Mutating a minibinder against a Chloroflexota response regulatory domain

The target is a response regulatory domain-containing protein from Chloroflexota: MSQPYAIVIEDDPQLSLIYITALQQAGFDAALDVNGDQYMTLLSAAEPDLVILDLHLPYADSGGVFDAIRAAAPKATIVVVTADFVKAKLFEGQADHVLIKPVSTGRLIRIAKAARGLE

The starting binder: SKLFLKEQQYLAFQQIVENYPGSEDLEKLFKKFKRVYNKYEKNPSEEDEEEMMEILQEFLKVLEELMAKKQRQ

Predicted starting complex, target first:
């Protein structure tokens, strides 16, 4: 009965701090992939209960990253964040949550706490 | 590791404070965080980890207020 675990994939220092702090407030242990190139290693080490995927990744294909996460952690809650309404529409039927930036920390905390309750 | 995550949080916090010059609330929170972080780095403890988390939670409230002001203006 371990602490719930989350992975945050985000290259912006300000946003990563906001997301990690919100997840920790919701009771999650969290790991950070700054460049979109550590998520496979993090996934193989432990299956997350929640993943935050920022679609703005300058060095990675966010669609490919999403597909890899879903395949490796099929039960995880995947929260996609983006400032791009077109990209948001592309993920609405696939991600568990699609959030338009700027993301309210209160909304993120509520999503994370709800994900704990579904386990 | 926990230390790696705290180091990333420290660096991000520092950058944010530099982006909001003149915010006494952010500066005071960062000074407090820096003091606890320096102690934690030398001798990790659960007590200091919780204190840093509490500081970050207050920091988020202040930051969101500052961001909301910029959006309204």

All structures and binding outcomes here are computed predictions, with no experiment behind them.

1. Q: Binder Q9 touches target L17 and hydrogen-bonds to Q24, while binder A12 sits against P13 and L17. What do Q9T and A12F, both in helix 1, do to the predicted strength of the complex? A: They weaken it greatly, leaving no reliable pose. Threonine may be too short to reach Q24, or phenylalanine too bulky. The starting design remains the baseline.

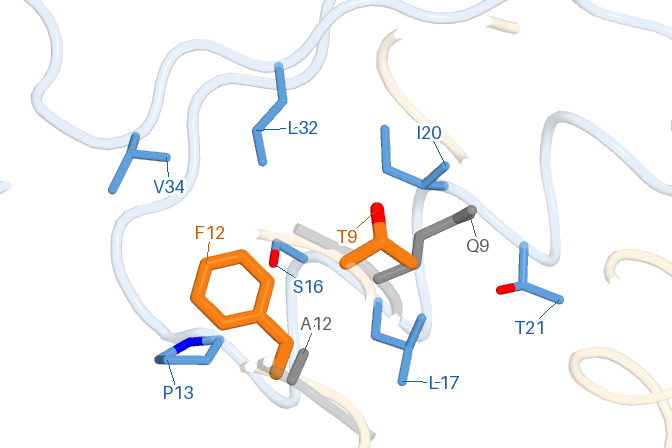
Q9T and A12F overlaid on the earlier pose near target P13, L17 and I20, with old side chains gray, new ones orange and target residues blue. In every panel, a dashed line is a polar contact in that particular model; the discussion ignores those that don't recur across predictions.

2. Q: Binder I16 rests on target Q14, and F59, in helix 3, on L17. How do I16M and F59I affect modelled binding strength? A: It decreases, and the pose becomes uncertain. Either mutation could disturb the hydrophobic packing.

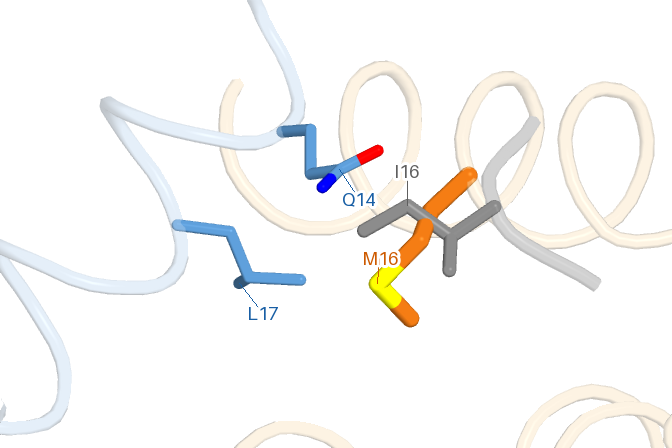
I16M beside target Q14 and L17.

3. Q: Does Q9L alone, replacing the binder glutamine that meets target L17 and Q24, give a tighter predicted hold? A: Seemingly not; the grip loosens sharply, with no dependable pose. Leucine cannot make the hydrogen bond to Q24, which this design probably needs.

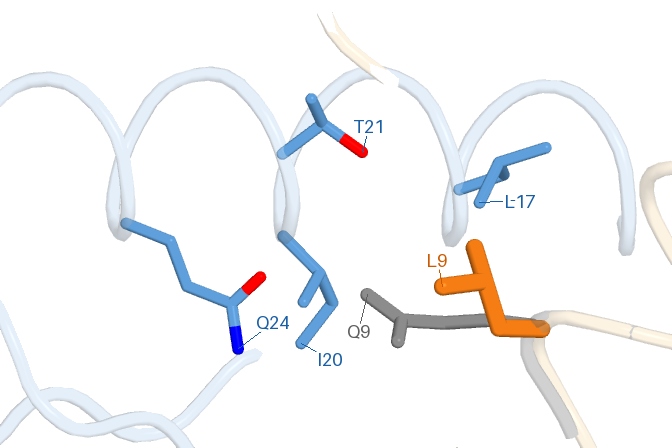
Q9L overlaid on the earlier pose, near target L17, I20, T21 and Q24.

4. Q: Binder Q8 lies against target L32, and F59 against L17. Is complex formation favoured by Q8E with F59Y? A: It is strongly disfavoured in the prediction, and no clear pose emerges. Both add polarity beside a leucine, a plausible cost.

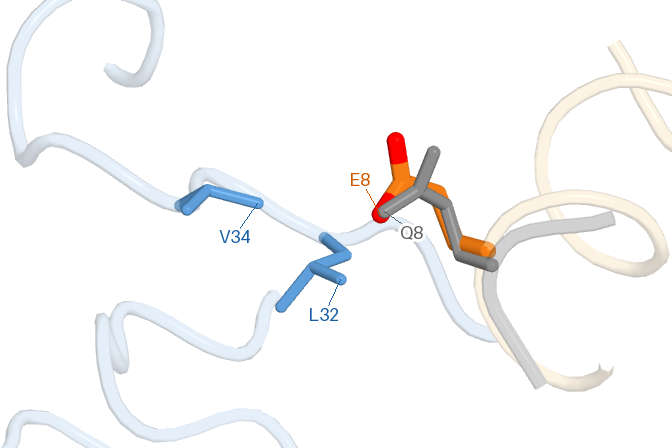
Q8E with target L32 and V34.

5. Q: In the binder's helix 3, Q57 touches target Q25 and M67 grazes Q14. What do Q57M and M67I do to the complex's computed strength? A: Nothing notable. Both new residues keep those contacts. Binder L5 gains target A30, while L56, L60 and L63 each lose a contact. The baseline stays.

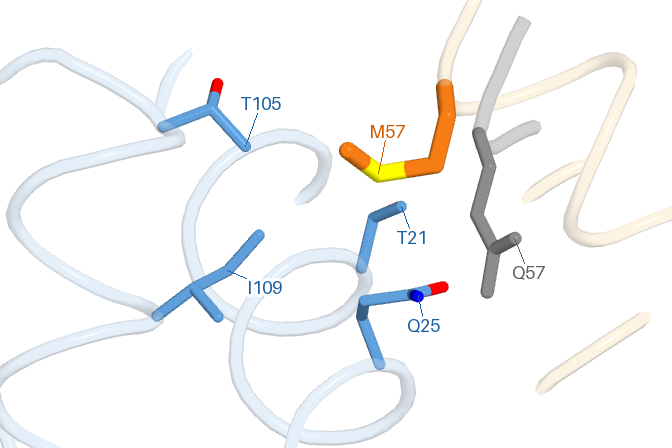
Q57M near target T21, Q25 and T105.

6. Q: Binder A12 meets target P13 and L17, and M53, in helix 3, only brushes Q24. What is the impact of A12L and M53L? A: Predicted binding strength increases, making this the baseline. L12 keeps both partners, L53 settles against Q24, and binder L5, Q9 and I16 gain contacts, though L60 loses target T105. Leucine may fill space that alanine left empty, but the two mutations share the credit.

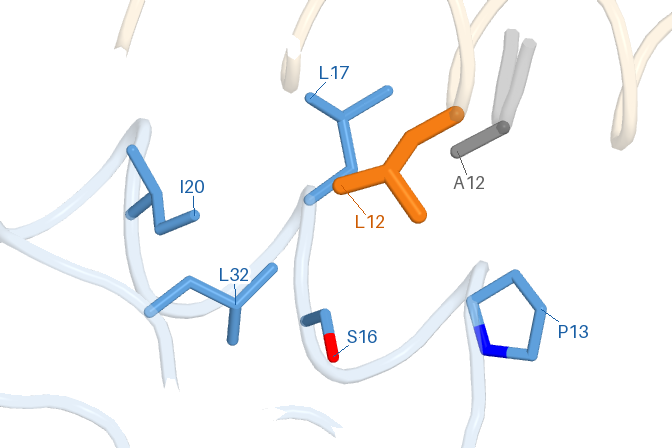
A12L among target P13, S16, L17, I20 and L32.

7. Q: Binder Q9 now touches target L17 and I20 and bonds to Q24, while Q57 hydrogen-bonds to Q25. Does the Q9L, Q57L variant hold on more tightly? A: Seemingly not; its predicted grip stays similar, so it is set aside. L9 touches I20 and L57 touches T21. Better packing in this background may offset the missing hydrogen bonds.

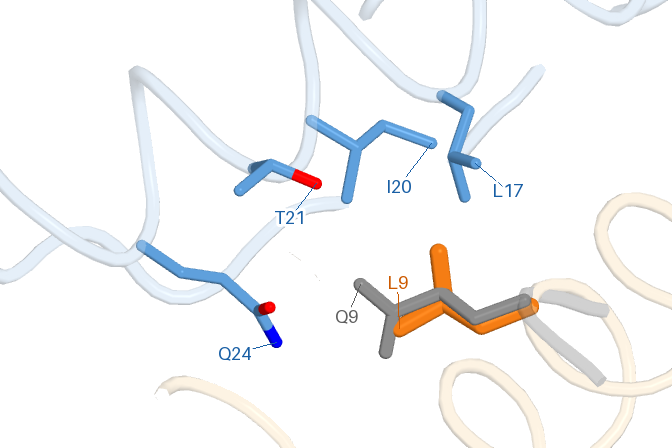
Q9L beside target L17, I20, T21 and Q24.

8. Q: Binder Q9 has those same partners, and E64, in helix 3, now only skims target T105. Is complex formation favoured by Q9L with E64A? A: It is heavily disfavoured in the model, with no trustworthy pose. Q9L may be tolerable only alongside Q57L, or E64 may matter more than its faint contact suggests.

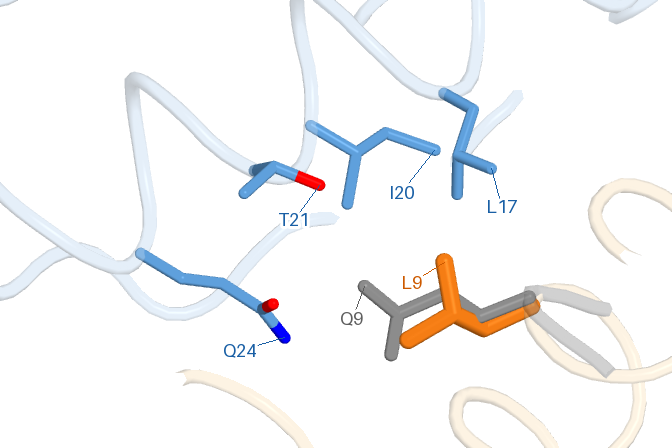
Q9L overlaid on the earlier pose, facing target L17, I20, T21 and Q24.

9. Q: Binder L12 packs against target P13 and L17, and L63, in helix 3, against Q14. What do L12W and L63H do to the complex? A: They are predicted to weaken it greatly. Yet W12 adds S16, I20 and L32, and H63 bonds to Q14 and touches I18. Binder L5, Q9 and Q57 each lose an interaction, so the large indole may displace its neighbours, or histidine may be too polar here.

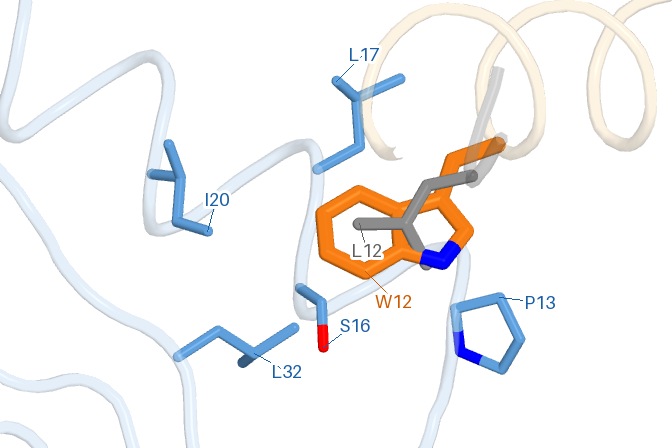
L12W with target P13, S16, L17, I20 and L32.

10. Q: With binder L12 on target P13 and L17, and M67 grazing Q14, how do L12F and M67I affect binding strength? A: The computed strength decreases. F12 also reaches S16 and L32, while I67 still grazes Q14. Since M67I belonged to a neutral pair in round 5, suspicion falls on the rigid ring fitting less well than leucine.

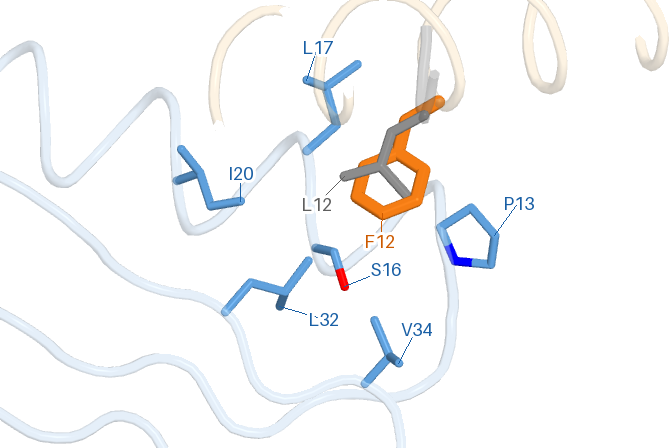
L12F near target P13, S16, L17 and L32.

11. Q: Neither binder F4, in helix 1, nor E41, in helix 2, touches the target consistently. Does the F4N, E41K variant hold on more tightly? A: Seemingly yes, by prediction, and it becomes the baseline. Both positions remain out of contact, but binder S1 and K6 gain hydrogen bonds to target D29 and Q24 respectively, and L5 reaches Q24. The effect looks indirect, and the contacts don't reveal its cause.

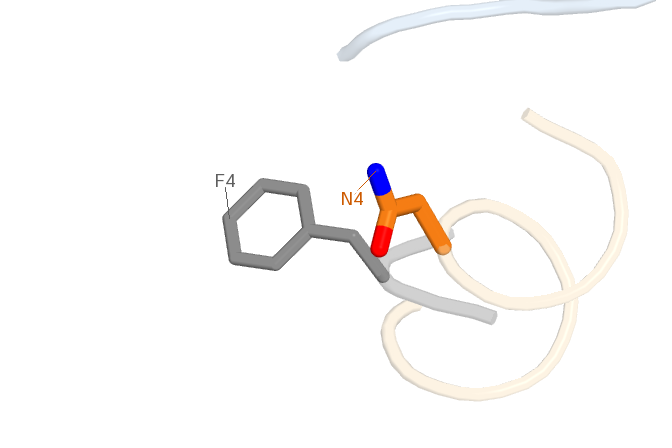
F4N, with no target residue close enough to draw.

12. Q: Binder Q8 brushes target I20 and L32, while Q9 touches L17 and I20 and now bonds to both T21 and Q24. Is complex formation favoured by Q8Y with Q9L? A: The prediction strongly disfavours it and yields no settled pose. Losing Q9's hydrogen bonds is a likely cost, and tyrosine's bulk may add to it.

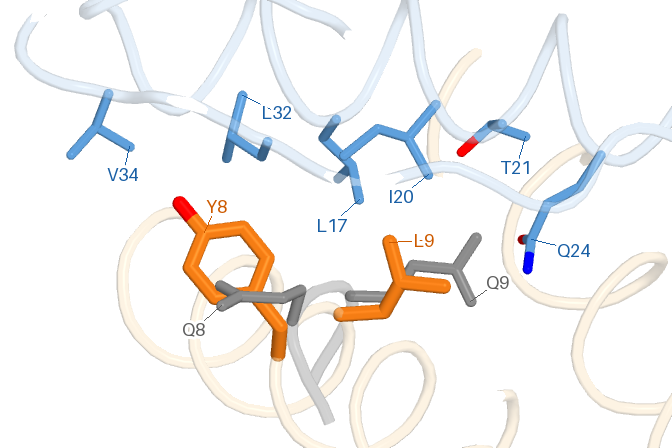
Q8Y and Q9L near target I20, T21, Q24 and L32.

13. Q: Binder F13, in helix 1, makes only glancing contact with target L17. What does F13M do to the complex? A: It strengthens it in the model and joins the baseline. M13 packs against L17, and binder Y20 against Q14, although K6 loses its bond to Q24. Flexible methionine probably moulds around the leucine better than a flat ring can.

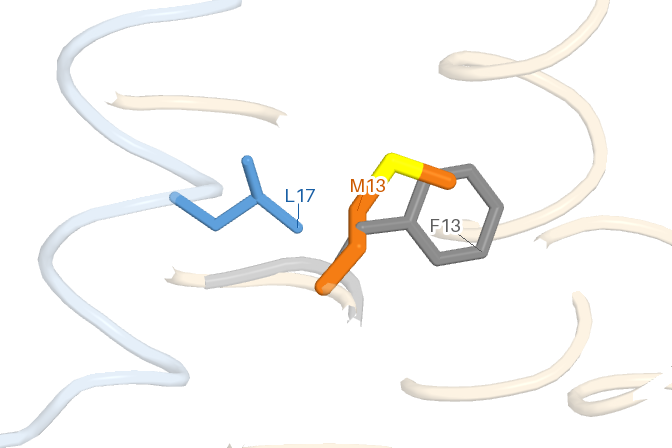
F13M beside target L17.

14. Q: Binder S1, at the chain's tip, now skims target D29, and L53 rests on Q25. What is the impact of S1N and L53F? A: Predicted binding strength is essentially unaffected, and neither is kept. N1 makes a backbone hydrogen bond to D29 and F53 spans Q24 and Q25, but binder Q57 stops packing against Q25, perhaps cancelling the gains.

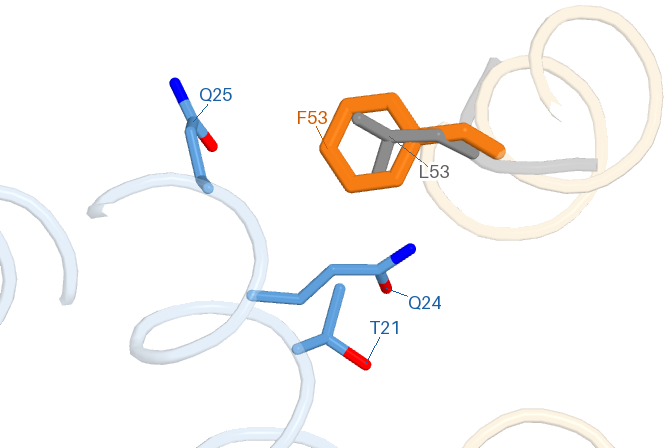
L53F near target T21, Q24 and Q25.

15. Q: Binder Q57 touches and bonds to target Q25, and M67 now leans on Q14. Does the Q57L, M67Q variant hold on more tightly? A: Seemingly not; its modelled grip loosens. L57 only grazes T21 and Q25. Q67 bonds to Q14, but binder Y20 loses both its bond and its packing there, and M13 leaves L17. One new hydrogen bond apparently cannot repay those losses.

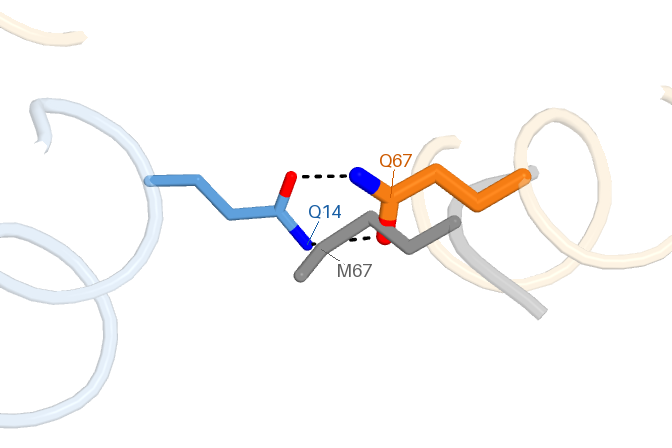
M67Q beside target Q14.

16. Q: Binder Q8 now hydrogen-bonds to the backbone of target A30 and L32, in a strand. Is complex formation favoured or disfavoured by Q8M? A: Neither; the prediction hardly moves, and Q8 stays. M8 lies against I20 and A31, seemingly an even trade of hydrogen bonds for hydrophobic contact.

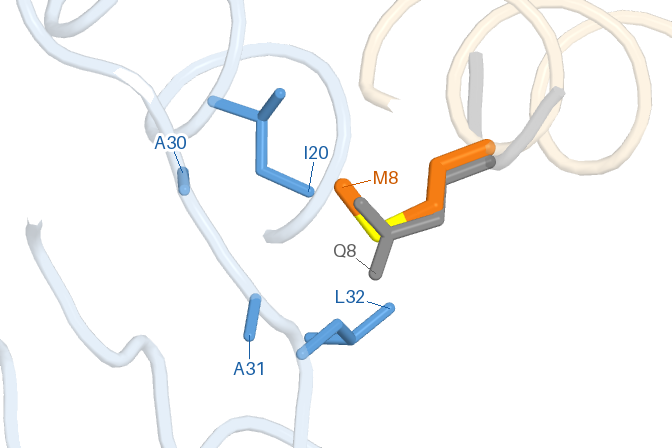
Q8M among target I20, A30, A31 and L32.

17. Q: Binder Y40, in helix 2, has no lasting contact with the target. What does Y40W do to the complex's predicted strength? A: Nothing notable, probably because W40 also stays off the interface. The baseline is unchanged.

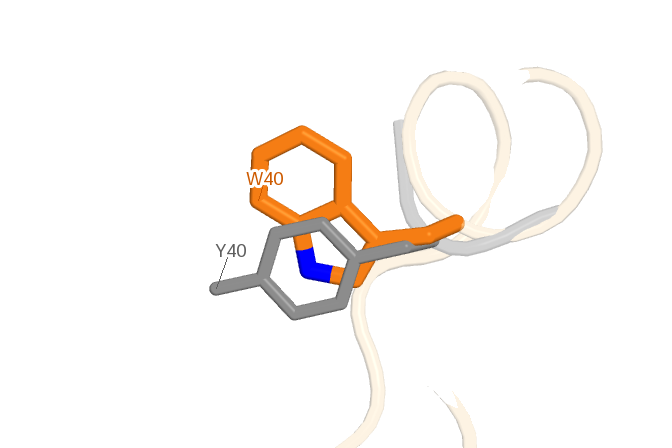
Y40W, with no target residue near enough to show.

The best design comes from round 13 and carries F4N, A12L, F13M, E41K and M53L. It is predicted to bind far better than the start, with a confidently modelled interface: SKLNLKEQQYLLMQQIVENYPGSEDLEKLFKKFKRVYNKYKKNPSEEDEEEMLEILQEFLKVLEELMAKKQRQ

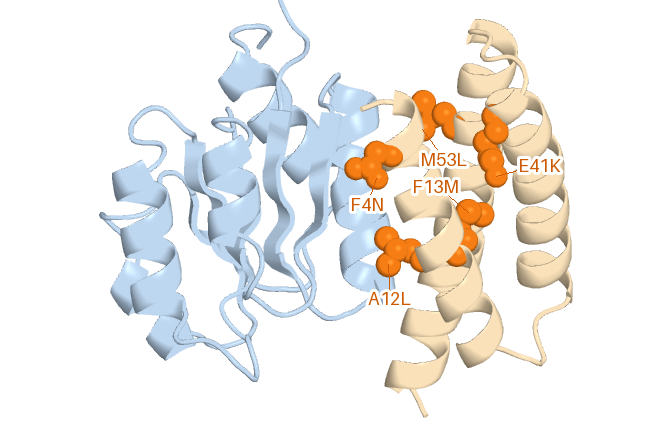
The final complex, with the target pale blue, the binder pale orange and the side chains that differ from the start as orange spheres.

What does this target want? The predictions favour hydrophobic side chains from helices 1 and 3 gathered around target L17: binder L12, M13, I16, L56, F59 and L60. Leucine at 12 and methionine at 13 fare better than the aromatics tried there. Nearby, binder L5 covers target I20, L53 meets Q25, and L63 and M67 flank Q14.

Polar partners complete the modelled interface: binder Q9 for target T21 and Q24, Y20 for Q14, Q57 for Q25, and Q8 for the strand backbone, though methionine serves about equally at 8. Off the interface, the favoured design keeps N4 and K41 as a pair.

The predictions argue against replacing Q9, which was tolerated only alongside Q57L. They also suggest caution with rings at 12, substitutions at 16 and 59, and polar residues at 63 and 67, though those were all tried in pairs. Extra contacts alone do not ensure better predicted binding.